# Nanobody substitutions against a PadR family regulator

The target was a transcription regulator PadR N-terminal domain-containing protein from Bacilli, and the sequence used may represent a single domain. The site spanned several helices, a pair of strands and the adjoining loops, mixing exposed tyrosines and a leucine with charged side chains.

Target sequence: MGKTNQFKKGVLELCVLYLLQNRDRYGYELTQKVDKYISLTEGALYPILRRLVKEGYCETYLKESSNGPARKYYKITSEGREYLTDLESEWTIFVKNVSLIKMEEDNEED

Starting nanobody (VHH, 113 residues): EVQLVESGGGVVQPGGSLRLSCVASRIDISDDMMAWYRQTPGNQRDWLATISDELITFYADSVKGRFTVSRDNAKNTVYLQMNSLRPEDTALYYCRDDDLGYWGQGTLVTVSS

This is the structural model for those sequences.
């Protein structure tokens, strides 16, 4: 398992929930879609997915295919949608506060 | 490195049985969807069987009733019991962690008289 720092961990939950808000997806699909934009070490999303299920923000079900492997799909719950809203708000506030810190140096009066 | 290592392949007569093993190292497969595939030269890998972390099993029609997938999470191992083997079961057999996308190296099964 590669390294996931604490900063990325909160962002990865947000990313997963965004990808699940409009359709159910299986774990490898989620990994591939996040990795397109945010480089992941192998297996990096699995602890995230397990936590989201354990906390009740996602649920899982098995989906058969006619002659292909069955897959474990993740589905966002109503509690997960509320959590997504909270995470998005926290991210927005965080980004704004970082910007305000940057502006403190630019707008300070002597 | 993560490795999946298959073993148990060999030469067997039609109607015979083999048990394949897939041992994982440097990852814990206890929570993962694990699957078996096989491949003949010049063809795509065909899915055969899947076992969930909760021990729910699924089979391709071609092997249903003859093959049984199982797992022993304490040994980090997945098994494929193959009974009533036929010449068309001759192939290279692969284990895969379908959640993480890891493949094993394969073990050869030959069914011939």

Every structure and binding effect described here was predicted by computation, and none was measured. Residues are numbered sequentially along each chain, without an antibody numbering scheme.

In the starting model, binder D31 in CDR1 paired with target R50, and binder M33 lay against target L62, R71 and K72. CDR2 also covered the strands, framework W47 rested on target G68 and P69, and CDR3 reached target E42 and Y46. Each variant was made from the best design so far, called the baseline, and compared with it.

## CDR1 and CDR2 at the helix and strands

The first variant combined D32L and D53Y, and the predicted effect was negative. Binder L32 made fuller contact with target Y46. Binder Y53 exchanged a salt bridge to target K72 for a hydrogen bond to T60 and packing against L62 and K72. Meanwhile, binder I56 and F58 came away from target L62, so the added contacts may not have repaid the disturbance to CDR2.

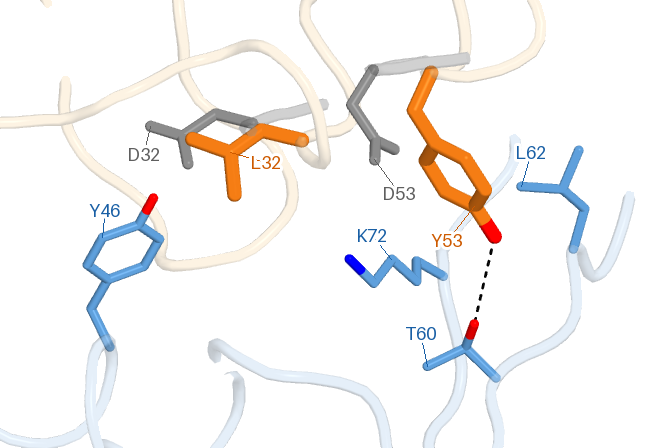
D32L and D53Y near target Y46, T60, L62 and K72, with old side chains in gray, new ones in orange and target residues in blue. These views use one predicted model apiece and draw its polar contacts as dashes; some don't hold up in repeat predictions, and the text doesn't count them.

D31E with S52D was predicted to be very harmful. Binder D31 had held target R50 through a salt bridge and K72 through a backbone hydrogen bond, while binder S52 had only grazed target L62. The variant could not be placed reliably, so any explanation is tentative, although a charge beside a leucine is generally a poor match.

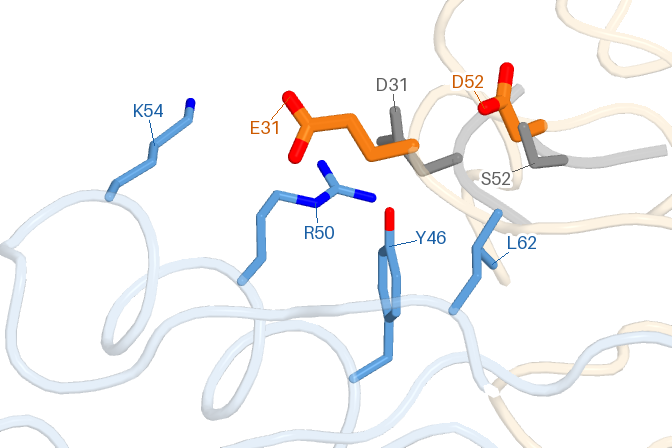
D31E and S52D with target Y46, R50, K54 and L62.

For I56L with F58L, the predicted effect was strongly negative. Both original side chains had rested on target L62, and the phenylalanine had also covered target E64 and A70. No dependable binding arrangement emerged. Since both replacements were hydrophobic, shape probably mattered here as well as nonpolar character.

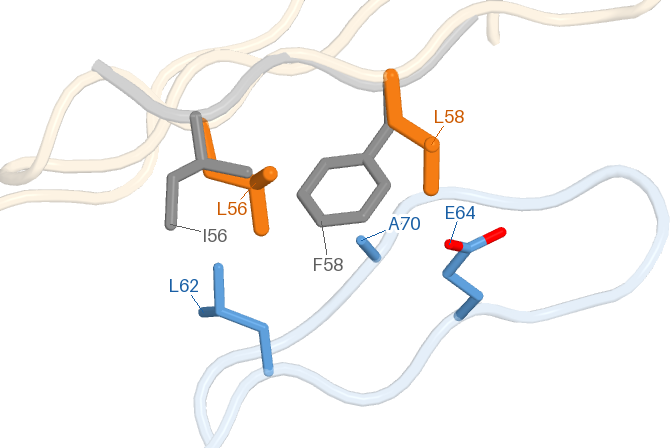
I56L and F58L near target L62, E64 and A70, with the variant laid onto the earlier design's pose.

## CDR3 beside target E42 and Y46

Pairing D98H with L100Q was predicted to be harmful. Binder H98 made closer contact with target P69, Q100 stayed against target Y46, and binder D32 gained a hydrogen bond to that tyrosine. These contacts did not explain the decline, and the starting design remained the baseline.

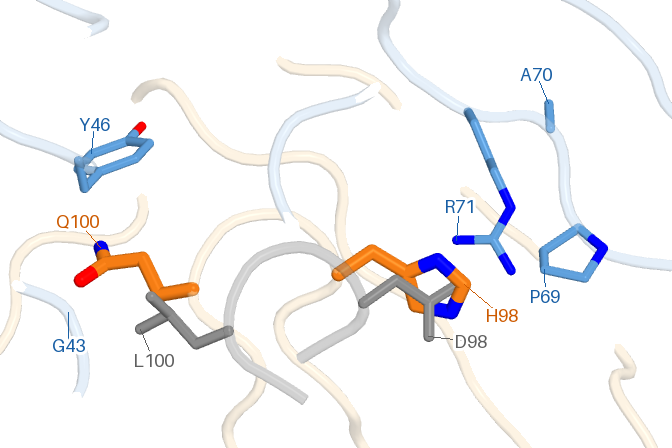
D98H and L100Q with target G43, Y46, P69, A70 and R71.

L100Y with Y102H had a strongly positive predicted effect. Where the leucine had met only target Y46, binder Y100 spread across target E42, G43 and Y46, and binder H102 preserved the hydrogen bond and packing with target E42. Binder I27 now leaned on target Y46 and D32 hydrogen-bonded to it, although D31 lost its packing on target R50 and D53 its salt bridge to target K72. Fuller coverage around Y46 plausibly outweighed those losses. Both substitutions entered the baseline, with their separate contributions unresolved.

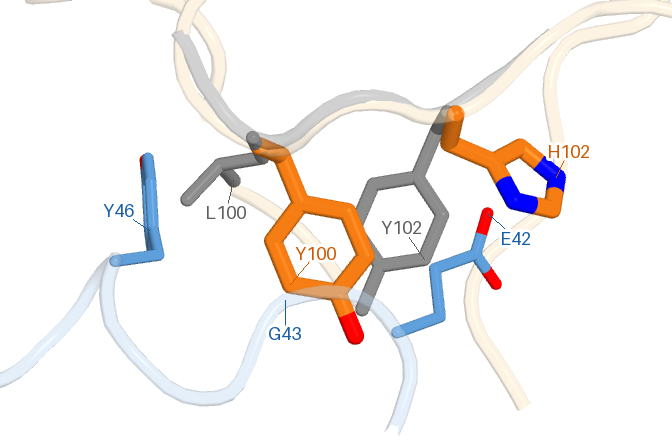
L100Y and Y102H near target E42, G43 and Y46, with the old binder laid onto the new pose.

## CDR1 and CDR3 around target Y28, Y46 and K72

Together, D32R and D99E were predicted to be very harmful. Binder R32 still touched target Y46 but lacked the hydrogen bond. Binder E99 kept the salt bridge to target K72 and made a backbone hydrogen bond with target Y28, but stopped packing against target Y46 and K72. Binder I27 also left Y46. The D53 salt bridge returned, apparently too little to offset the looser hold on that tyrosine.

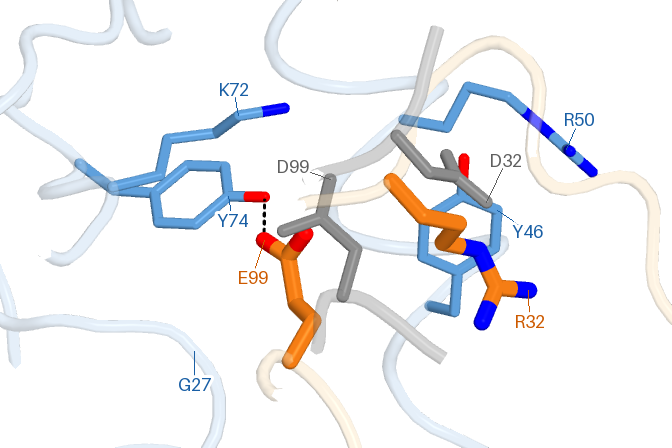
D32R and D99E with target G27, Y46, R50, K72 and Y74.

The predicted effect of D32W with the reversion Y100L was negative. Both new side chains met target Y46, but position 32 lost its hydrogen bond and position 100 no longer covered target E42 and G43. Binder I27 came off target Y46, and binder D53 replaced D99 as the partner of target K72. Hydrophobic bulk seemed a poor substitute for the earlier polar arrangement.

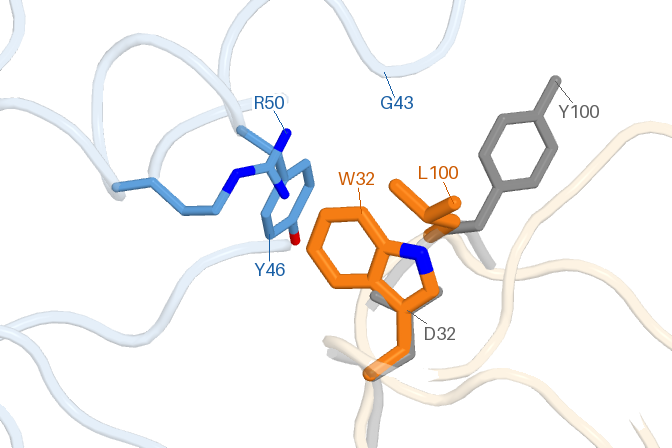
D32W and Y100L near target G43, Y46 and R50, with the old binder laid onto the new pose.

D28E and G101S gave a strongly negative predicted effect. Binder D28 had only brushed target Y46 and R50, and E28 found no consistent partner. Binder S101 reached target Y28 and D31 regained packing on target R50, while I27 lost target Y46. A shift in CDR1 was possible, but these modest changes did not account for so large a decline.

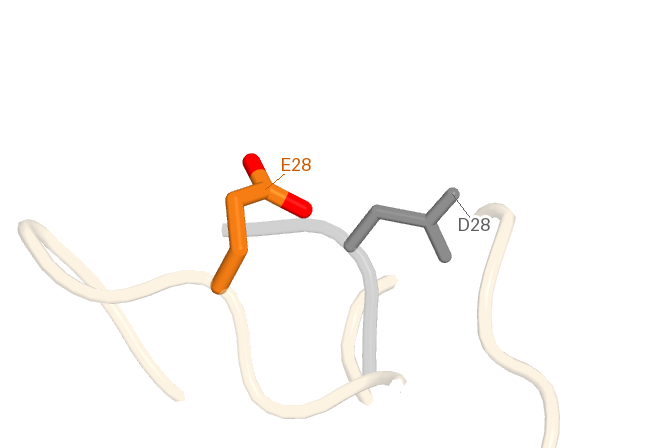
D28E, with no target residue close enough to be drawn.

A variant carrying Y100D and G101S was predicted to be very harmful. Its position on the target was uncertain, leaving no new contacts to interpret. The aspartate removed the ring that had covered target E42, G43 and Y46, and might also have repelled E42. The serine replaced a glycine that had scarcely met the target.

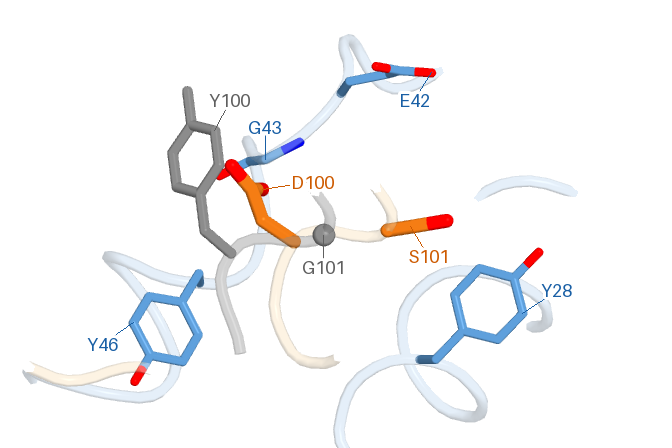
Y100D and G101S with target Y28, E42, G43 and Y46.

For M33E with H102G, the predicted effect was strongly negative. Binder M33 had fitted against target L62, A70 and K72, whereas E33 only skimmed them and formed no salt bridge with target R71 or K72. Binder G102 gave up the histidine's hydrogen bond and packing with target E42. Either loss could have contributed.

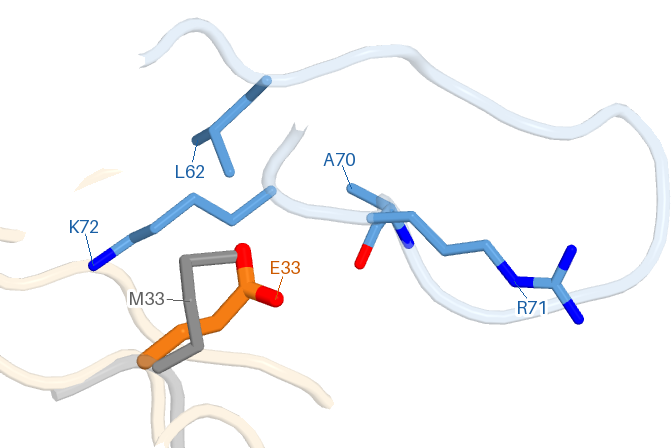
M33E beside target L62, A70, R71 and K72.

Y100F combined with H102Y was predicted to be very harmful. Binder F100 retained only target Y46, while Y102 lay against target E42 and hydrogen-bonded to the G43 backbone instead. Binder D32 and D99 both lost target Y46, although binder V2, D31 and D99 added contacts with target E42, R50 and Y28, respectively. The Y100 hydroxyl, the histidine or both may have helped seat the loops around Y46.

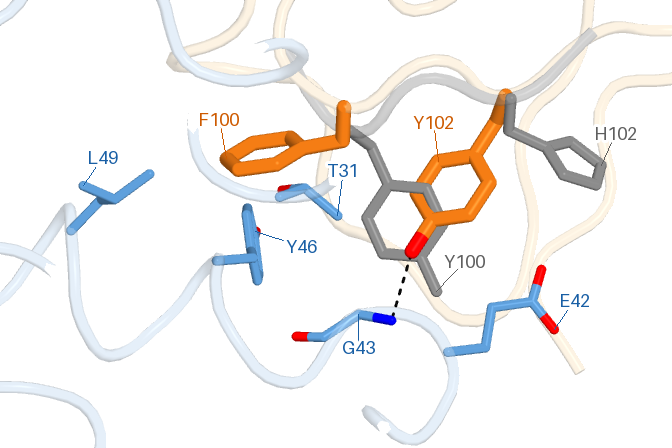
Y100F and H102Y near target T31, E42, G43, Y46 and L49, with the old binder laid onto the new pose.

With D99E and H102Y, the predicted effect was strongly negative. Binder E99 lost the aspartate's packing and its salt bridge to target K72, which paired with binder D53 instead. Binder Y102 touched target E42 without a hydrogen bond, and I27 left target Y46. Conserving the charge at position 99 was not enough to conserve its contacts in this pair.

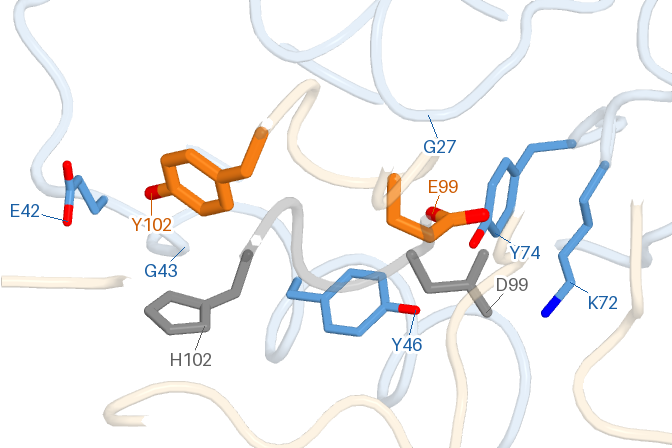
D99E and H102Y with target G27, E42, G43, Y46, K72 and Y74.

D31N plus G101R was predicted to be very harmful. Neutral binder N31 lay against target R50 without the salt bridge, and its backbone hydrogen bond to target K72 disappeared. Binder R101 reached target Y28 but brought a positive charge close to target R71. Binder I27, M33 and D99 each lost packing, while the D53 salt bridge returned. Both substitutions plausibly worsened the charge match with this basic surface.

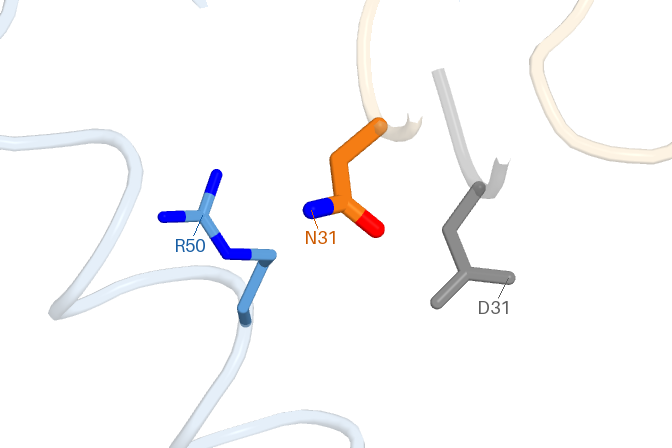
D31N beside target R50.

## The strand surface at target L62 and A70

M33W with I56M had a strongly negative predicted effect. Both original residues had touched target L62, with binder M33 also meeting target A70 and K72. The modelling gave no trustworthy placement for the variant. A rigid tryptophan may have been too bulky for the methionine's space, but that remained conjecture.

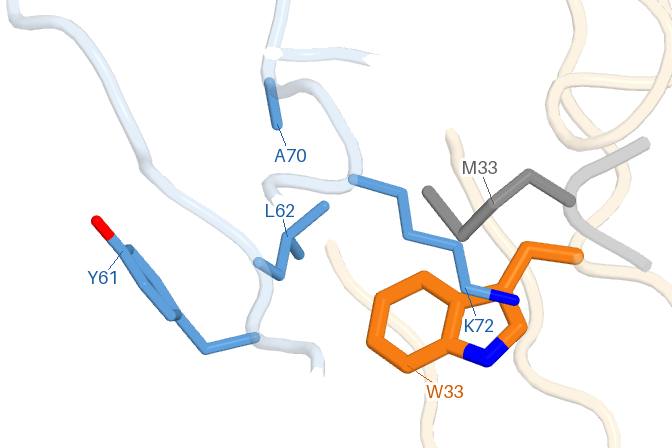
M33W beside target Y61, L62, A70 and K72.

T50N with S52A was predicted to be helpful. Both original residues had made only glancing contact. Binder N50 now rested on target P69 and hydrogen-bonded to the A70 backbone, while binder A52 settled against target L62. An amide facing exposed backbone and a methyl facing leucine probably suited this surface, even though binder M33 lost packing on target A70 and K72. The pair joined Y100 and H102 in the baseline.

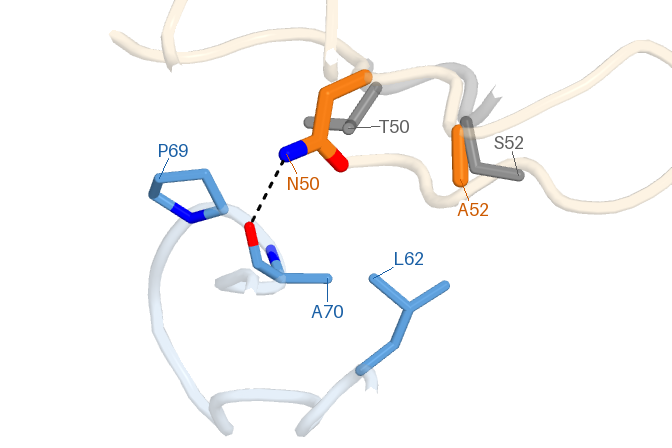
T50N and S52A with target L62, P69 and A70.

## The three CDRs across the strands and helices

The predicted effect of N50P with D99G was strongly negative. No reliable complex was obtained. Proline lacked the amide that had presumably bonded to the target A70 backbone, and glycine removed the side chain that had met target Y46 and paired with K72. Either could also have altered the binder's backbone.

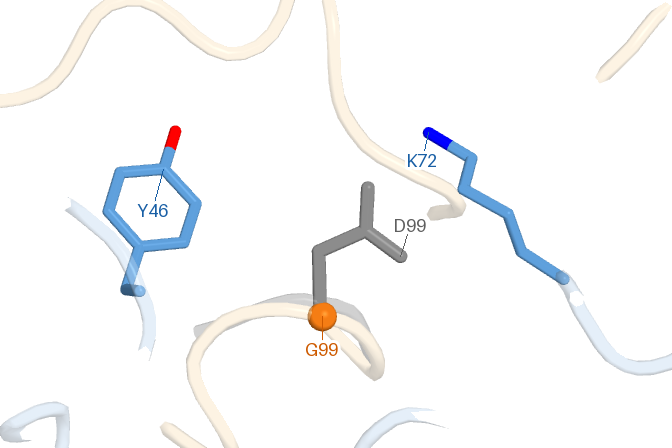
D99G near target Y46 and K72, with the variant laid onto the earlier design's pose.

Introducing D99E and Y100N was predicted to be very harmful. Binder E99 kept its packing and salt bridge with target K72 and added a hydrogen bond to target Y74, but left target Y46. The smaller binder N100 touched Y46 without reaching target E42 or G43. The extra hydrogen bond apparently could not make up for the reduced coverage.

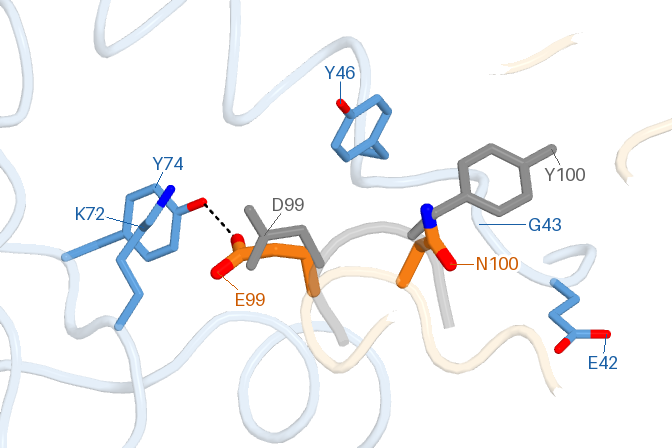
D99E and Y100N with target E42, G43, Y46, K72 and Y74.

D31L and F58I together had a strongly negative predicted effect. Binder L31 lay against target R50, but both the salt bridge and the backbone hydrogen bond to target K72 were gone. Binder I58 kept target E64 while losing L62 and A70. This was consistent with a need for charge at position 31, a broad ring at position 58, or both.

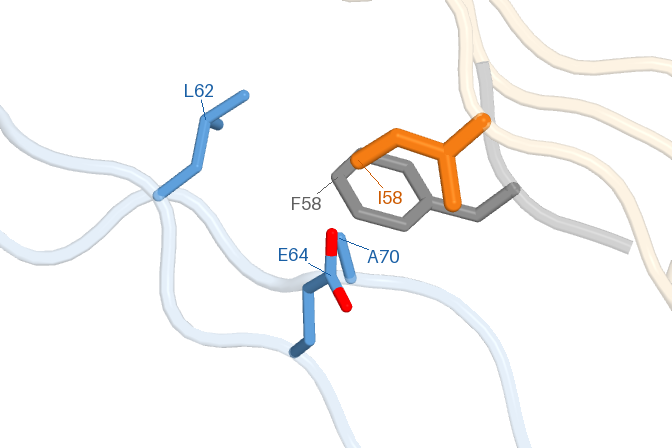
F58I beside target L62, E64 and A70.

For R96Y with G101E, the predicted effect was positive. Neither residue at binder position 96 made lasting contact with the target. Where the glycine had merely grazed target E42, binder E101 lay against target Y28 and T31, hydrogen-bonding to the Y28 backbone and to T31. Binder M33 also regained target R71 and K72. The glutamate's contacts offered a plausible explanation, but an indirect contribution from Y96 could not be excluded. Both substitutions were kept.

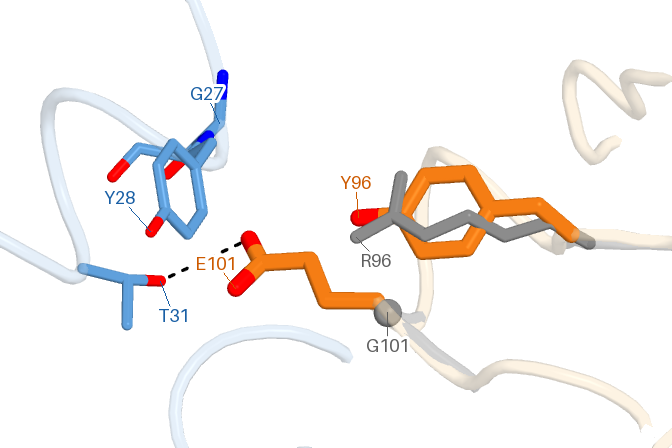
R96Y and G101E with target G27, Y28 and T31.

## The whole interface

The best design carried T50N, S52A, R96Y, L100Y, G101E and Y102H. Their combined predicted effect relative to the start was strongly positive, and the interface was modelled with confidence.

Final sequence: EVQLVESGGGVVQPGGSLRLSCVASRIDISDDMMAWYRQTPGNQRDWLANIADELITFYADSVKGRFTVSRDNAKNTVYLQMNSLRPEDTALYYCYDDDYEHWGQGTLVTVSS

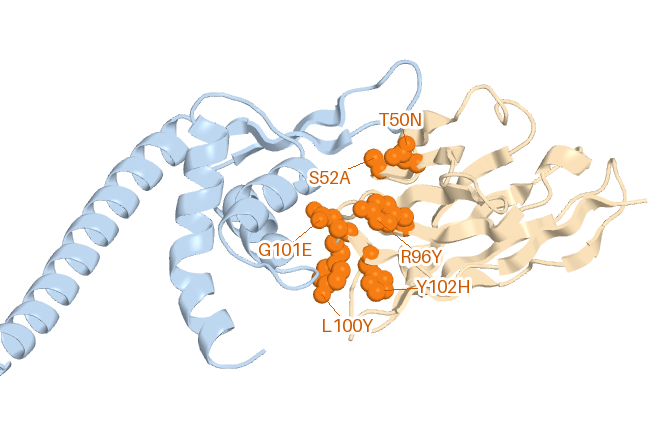
The whole final complex, with the target in pale blue, the binder in pale orange and side chains that differ from the start as orange spheres.

The predictions favored a binder that surrounded target Y46, using I27, a hydrogen-bonding D32, D99 and a tyrosine at position 100 that extended over target E42 and G43. Nearby, binder H102 hydrogen-bonded to target E42, and E101 to target Y28 and T31. Short acidic side chains suited the basic residues: in the final model, binder D31 and D32 paired with target R50, D98 with target R71, and D99 with target K72.

Along the target's strands and their connecting loop, the predictions favored well-fitted nonpolar side chains at binder M33, W47, A52 and F58, with an amide at position 50 for the target A70 backbone.

Because substitutions came in pairs, advice on any one position remains an inference. The predictions disfavored lengthening or neutralizing binder D31 and D99, placing bulkier residues at 32, replacing Y100 or H102, putting glutamate or tryptophan at 33, trading F58 for an aliphatic residue, and bringing positive charge near target R71.